Biochemist: What surface does the binder cover on this target, a DUF6894 domain-containing protein from Methylobacteriaceae? These are the sequences.

Target: MTHLYFHCGHSGELLLDYRGADVTDLKEARDRALAVARSVMETAYGHQDFSDWFVCVGDEDDEELMRVPFTSALPTLH

Starting 68-residue minibinder: SKALRKFFRSLVQAADRERKKHGVDYYFPPVPVRADQSDEEILRNFLREFRAYLPRLRELIRQNPAAQ

The predicted pose of the binder on its target:
């Protein structure tokens, strides 16, 4: 179990996750980052362009482990 | 700064503990941070929003006394 923070960011701006979540491995971390992205996009209800948005996954010391684009949470495109 | 982020987490999590005790569904929202901001500006922006949040949270807690 590792406690990680799932910040949302775009072009020079970061929305801090104050709460974080426990994950067991990097696959679970990525899955949660995708879920965070989907939740944010659902709140906007299709009225905002998220093409340059990402989830920045960091540890308690703010060391970045991965970035997951919001577009990765969208349905498969042709 | 990393120290500021840890400080913000501790404040928000303390408020969340009180919120949860009372079943209140009013969360403190993220305050945006930019790379070009000084630590002083980052702290000022956070505290401005947090000081506005706490009185509203306390009022909602009073309206939900189940966790007396």
């Amino acid at each position: 179990m590792t406690h990680l923070y799932f910040h949302c960011g775009h072009s020079g701006e970061l929305l801090l996750d104050y709460r974080g979540a426990d994950v067991t491995d990097l696959k679970e971390a990525r899955d949660r980052a995708l879920a965070v992205a989907r939740s944010v996009m659902e709140t906007a209800y299709g009225h905002q362009d998220f093409s340059d948005w990402f989830v920045c996954v960091g540890d308690e010391d703010d060391e970045e482990l991965m970035r997951v684009p919001f577009t990765s949470a969208l349905p498969t495109l042709h | 700064s990393k120290a500021l982020r840890k400080f913000f987490r501790s404040l928000v999590q303390a408020a969340d503990r009180e919120r949860k005790k009372h079943g209140v569904d009013y969360y403190f929202p993220p305050v945006p941070v930019r790379a070009d901001q000084s630590d002083e500006e980052i702290l000022r922006n956070f505290l401005r929003e947090f000081r506005a949040y706490l009185p509203r949270l306390r009022e909602l807690i009073r309206q939900n006394p189940a966790a007396q």

Structural biologist: It covers several strands and their neighbouring loops. The binder's short strand runs beside target L14 to L16, while its first helix faces target Y18, R19 and an acidic loop from D59 to D62. All the structures and binding outcomes here are computational estimates, and none has been measured.

Biochemist: What does P29N+P30V do to the starting binder?

Structural biologist: It is predicted to weaken binding greatly. In the loop before the binder's strand, P29 grazes target Y18 and P30 rests on target L15. The new design has no reliable docked position. Prolines restrict the backbone, so losing both may loosen this loop.

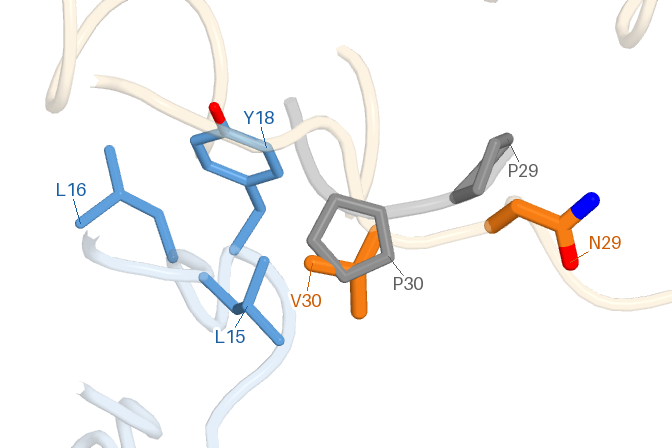
P29N+P30V near target L15, L16 and Y18, with old side chains gray, new ones orange and target residues blue. Only one of the repeated predictions is pictured each time, with dashes for its possible hydrogen bonds; the discussion ignores those that don't recur across predictions.

Biochemist: And K6Y?

Structural biologist: Predicted affinity is about the same. K6, in the first helix, forms a salt bridge with target D61, whereas tyrosine finds no lasting partner. That bridge seems dispensable, as solvent-exposed charge pairs often are.

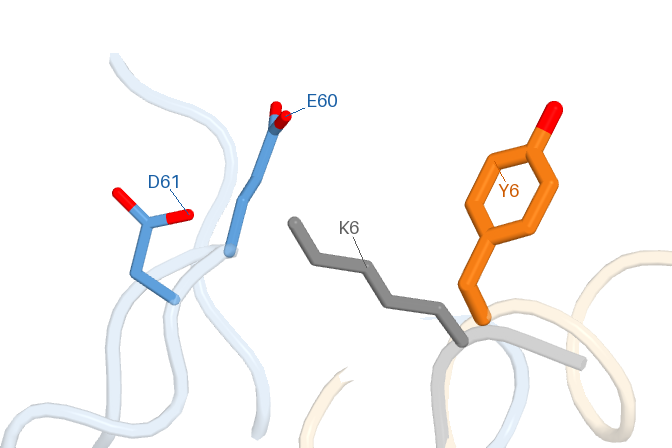
K6Y beside target E60 and D61.

Biochemist: How does R9L+V31T fare?

Structural biologist: It is a much poorer predicted binder. From the first helix, R9 lies against target Y5 and Y18, hydrogen-bonds to the target's E60 backbone and pairs with its D62. Leucine keeps only the tyrosine contacts. T31, in the strand, bonds to target L16 and Y18, but elsewhere the binder loses polar links to target Y18 and R19. Removing arginine's charge is a plausible cost, though either replacement could be responsible.

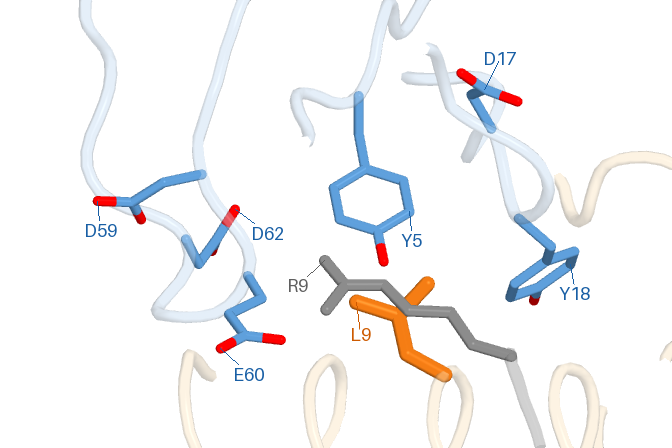
R9L among target Y5, Y18, E60 and D62.

Biochemist: What about R9Y+F28L?

Structural biologist: That pair is expected to reduce affinity. Y9 touches target Y5, H7, Y18 and E60, but lacks arginine's hydrogen bond and salt bridge. In the loop, L28 keeps phenylalanine's contact with target Y18 but loses the backbone bond to target R19. The binder's own R19 also comes near the target's R19, so there are several possible causes.

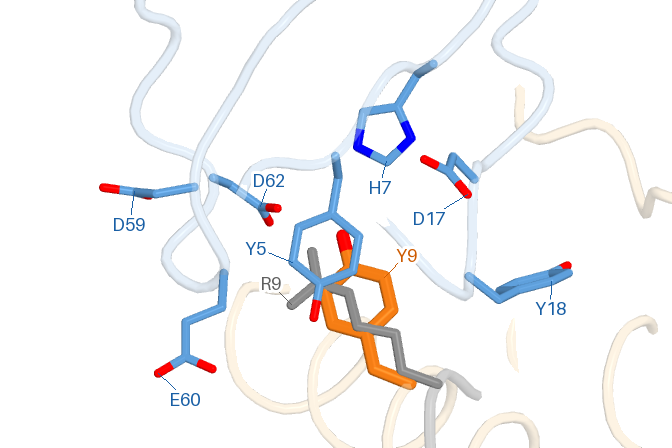
R9Y with target Y5, H7, Y18, E60 and D62.

Biochemist: What happens with Q13H+P55V?

Structural biologist: This design is predicted to improve binding and becomes the current lead. Q13, in the first helix, hydrogen-bonds to the backbone of target Y18. Histidine bonds to the backbone of target R19 instead and lies against that residue, as binder V12, D16 and Y27 now do, while F28 loses its contacts. Position 55 has no persistent target contact either way, but removing a proline may steady the second helix. Their contributions cannot be separated.

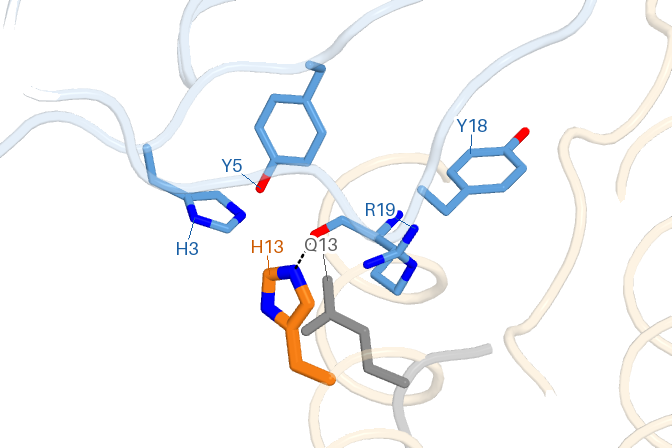
Q13H near target Y18 and R19.

Biochemist: With those carried forward, what does V12R+V31Y do?

Structural biologist: It is expected to reduce affinity sharply. In the current lead, V12 on the first helix touches target Y18 and R19, while V31 touches target Y18 and pairs backbones with target L16. After the replacements, the binder cannot be placed with confidence. Larger side chains may crowd the target tyrosine, and R12 could repel target R19.

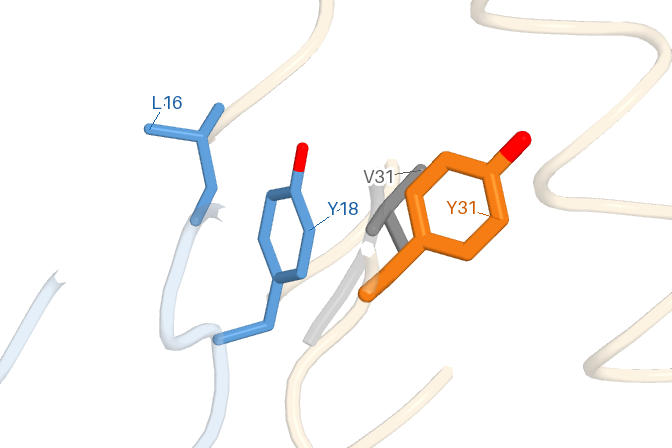
V31Y beside target L16 and Y18.

Biochemist: And F46E?

Structural biologist: Binding is predicted to weaken severely. F46 reaches from the second helix to target Y18. Glutamate still touches that tyrosine and even hydrogen-bonds to it. However, it puts a charge where a hydrophobic ring sat, and the new bond probably cannot repay the cost of shedding water. The binder's own core may suffer too.

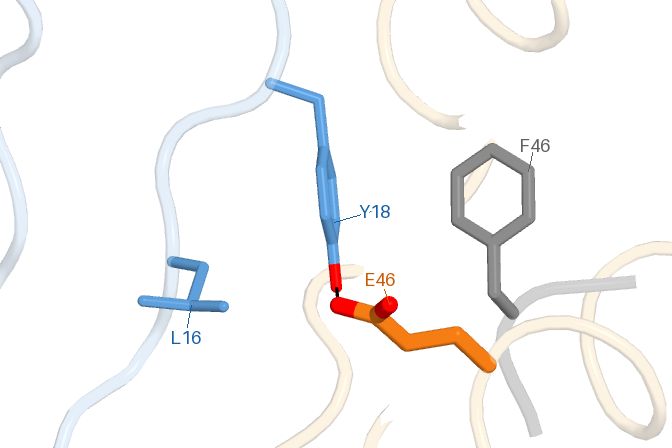
F46E near target L16 and Y18.

Biochemist: How does P30E+R34Q compare?

Structural biologist: It is a poorer predicted binder. E30 keeps proline's contact with target L15 and extends to target L16 and D17, bringing two negative charges together. In the strand, Q34 hydrogen-bonds to target E13, which arginine only brushes. Repulsion may outweigh these gains, although losing a positive charge near target E13 could also matter.

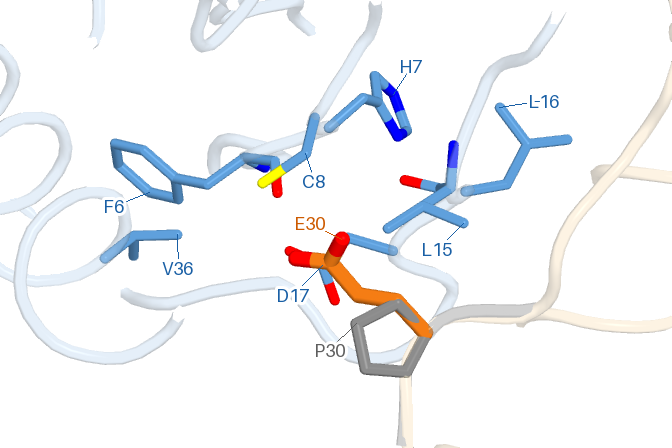
P30E with target L15, L16 and D17.

Biochemist: What comes of R9Y+V33M?

Structural biologist: It is predicted to impair binding heavily. Y9 hydrogen-bonds to target H7 but gives up arginine's bonds to the acidic loop. In the strand, M33 preserves valine's backbone pairing with target L14 and contact with target L16. Nearby, though, binder V31 loses its hold on target L16 and Y18, which suggests a disturbed strand.

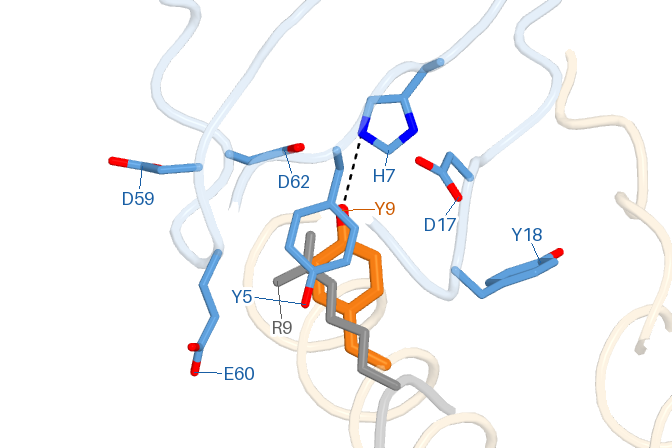
R9Y among target Y5, H7, Y18 and D62.

Biochemist: And P30Y?

Structural biologist: No real change in affinity is expected, so the current lead stays. Proline touches only target L15. Tyrosine spreads across target F6, C8, L15, L16 and D17 and hydrogen-bonds to the F6 backbone. The position evidently has room, but the broader contact brings no predicted benefit, perhaps because proline's rigidity is lost in exchange.

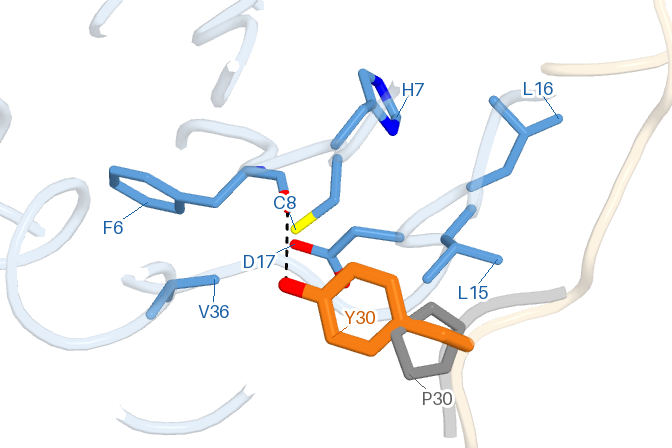
P30Y with target F6, C8, L15, L16 and D17.

Biochemist: What is the outcome for R5L+Y27R?

Structural biologist: Affinity is expected to fall. In the first helix, L5 trades arginine's salt bridge to target D62 for simple contact with target L16 and D62. In the loop, Y27 leans on target R19, which R27 scarcely reaches, and binder H13 and D16 lose their contacts there too. The missing bridge, repulsion between arginines, or both could explain it.

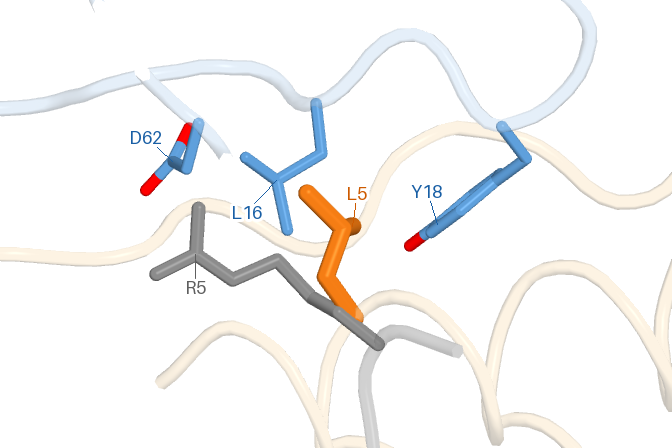
R5L near target L16, Y18 and D62.

Biochemist: How about R9Y+V33I?

Structural biologist: This is predicted to weaken binding, though less than R9Y+V33M. Y9 again exchanges the acidic-loop bonds for one to target H7, and I33 keeps valine's contacts with target L14 and L16. Binder V12, H13 and D16 fit less closely against target R19. The two designs differ only at position 33, where isoleucine may suit a strand better than methionine because it branches near the backbone, like valine.

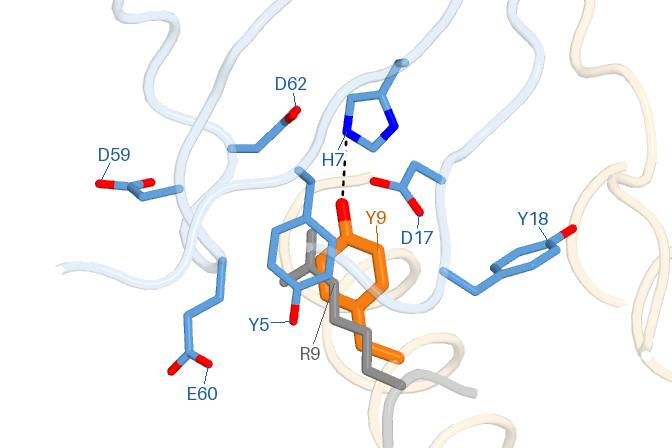
R9Y beside target H7, Y18, E60 and D62.

Biochemist: What does V33L+R34F give?

Structural biologist: It gives a far poorer predicted binder. V33 sits against target L14 and L16, and R34 lightly touches target G12 and E13. With both replaced, no dependable binding arrangement emerges. Leucine lacks valine's branching next to the backbone, and phenylalanine brings a nonpolar ring near an acid, but the contacts cannot settle the cause.

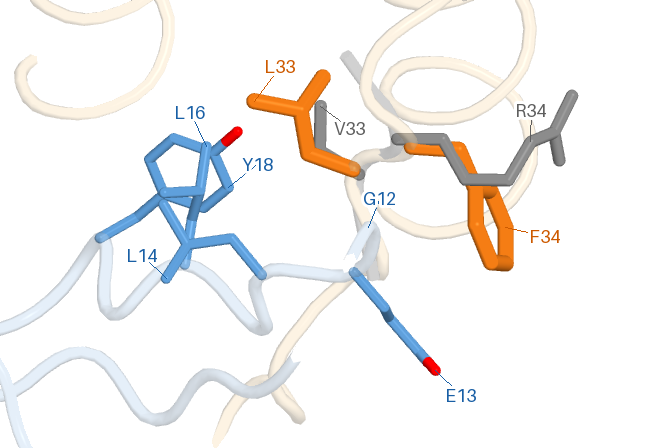
V33L+R34F near target G12, E13, L14 and L16.

Biochemist: And Y27E?

Structural biologist: That replacement is expected to reduce affinity. Glutamate might seem a natural partner for target R19, yet it merely touches it, as tyrosine does, without forming a salt bridge. Meanwhile binder V12 and H13 lose their contacts with that arginine. The charge may unsettle the surrounding fit.

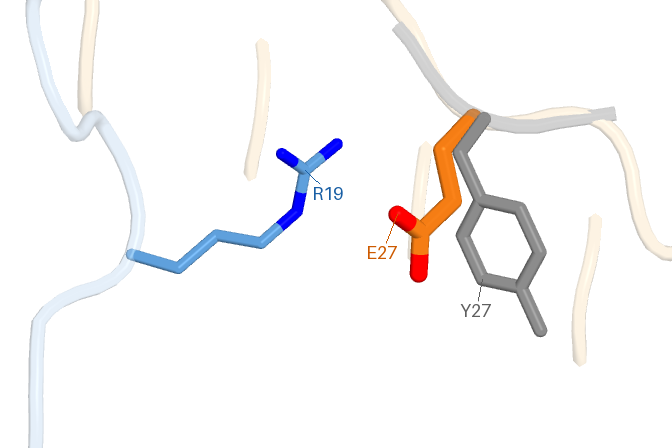
Y27E beside target R19, with the old binder laid onto the new pose.

Biochemist: How does Y27P+V31S do?

Structural biologist: It is predicted to impair binding substantially. P27 only skims target R19, where tyrosine makes fuller contact. S31 keeps the backbone pairing with target L16 and adds a hydrogen bond to target Y18, which it still touches. Serine offers that ring less nonpolar surface than valine, which may be costly, though this pair alone cannot establish it.

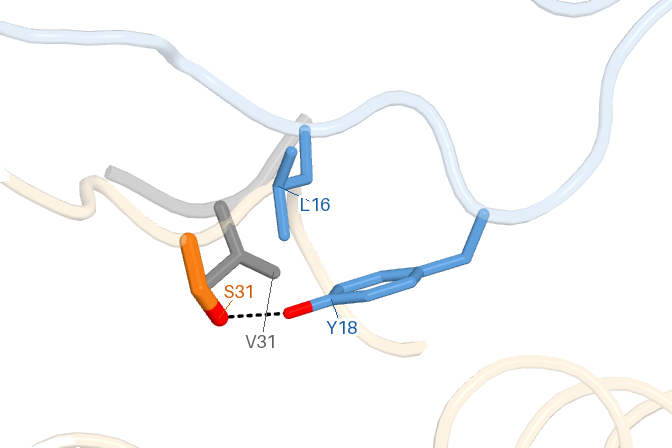
V31S with target L16 and Y18.

Biochemist: What about D16E+F28W?

Structural biologist: A large drop in affinity is expected. E16, in the first helix, touches target R19 just as aspartate does, and W28 stays at the fringe of target Y18 and R19, like phenylalanine. Both side chains grow, but the contacts do not explain the loss.

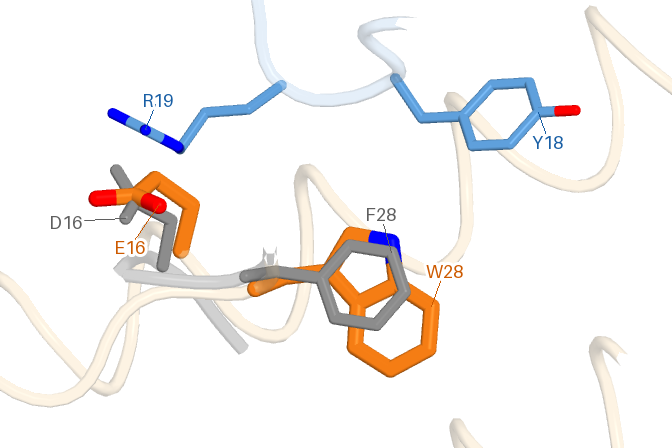
D16E+F28W near target Y18 and R19.

Biochemist: And Q37A?

Structural biologist: It is expected to enhance affinity, and the design becomes the current lead. Neither glutamine nor alanine holds a target contact from this loop beyond the strand. Binder F28 regains contact with target Y18, while binder D16 and P32 lose theirs with target R19 and L15. The effect is presumably indirect, perhaps through the loop's shape.

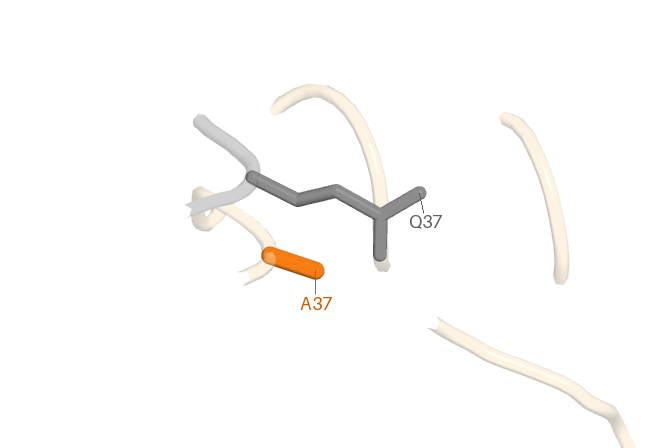
Q37A, with no target residue close enough to be drawn.

Biochemist: With that included, what does Y27P do?

Structural biologist: Predicted binding is essentially unchanged, and the current lead stands. Proline rests against target R19 as tyrosine does, and binder D16 touches that arginine again. An aromatic ring thus seems unnecessary here. This also points toward serine as the problem in Y27P+V31S, although that design lacks Q37A.

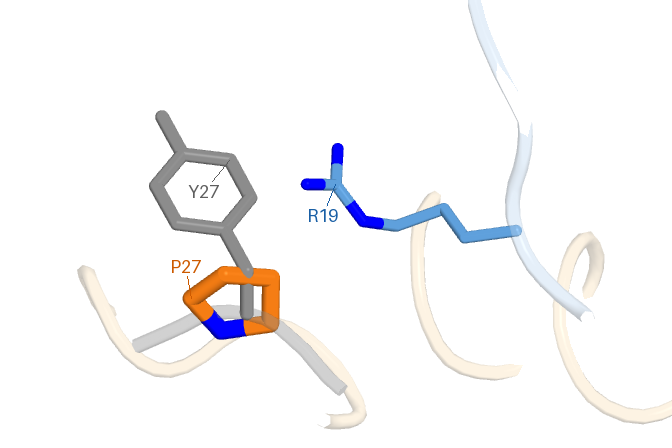
Y27P beside target R19.

Biochemist: Which design comes out best overall?

Structural biologist: The one carrying Q13H+P55V+Q37A. It is a far better predicted binder than the start, with a confidently modelled interface.

Final sequence: SKALRKFFRSLVHAADRERKKHGVDYYFPPVPVRADASDEEILRNFLREFRAYLVRLRELIRQNPAAQ

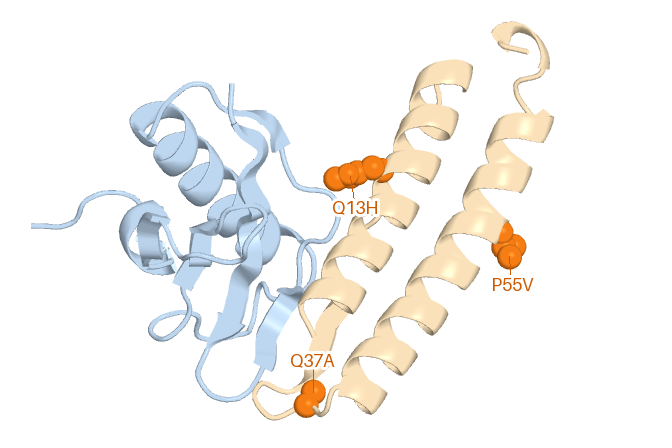
The whole final complex, with the target pale blue, the binder pale orange and side chains that differ from the start as orange spheres.

Biochemist: So what does this target want from a binder?

Structural biologist: The predictions favor a hydrophobic cradle around target Y18, built from binder F8, V12, F28, V31 and F46. Beside it, binder V31, V33 and A35 pair backbones with target L16, L14 and G12, and compact valines appear to suit positions 31 and 33. Arginines at binder positions 5 and 9 meet target D62, with R9 also touching the target's tyrosines. Every design replacing either arginine is a poorer predicted binder, though each carries another replacement. Near target R19, the predictions favor H13, which arrives together with V55, and an uncharged residue at 27. Away from the interface, they favor alanine at 37.

They argue against charge at binder positions 46 and 27 and, less certainly because those replacements come in pairs, against polar residues at 31, bulkier ones at 12, 28, 31 or 33, and an acid near target D17. Positions 6 and 30 tolerate tyrosine, but an added contact or hydrogen bond does not by itself improve predicted binding.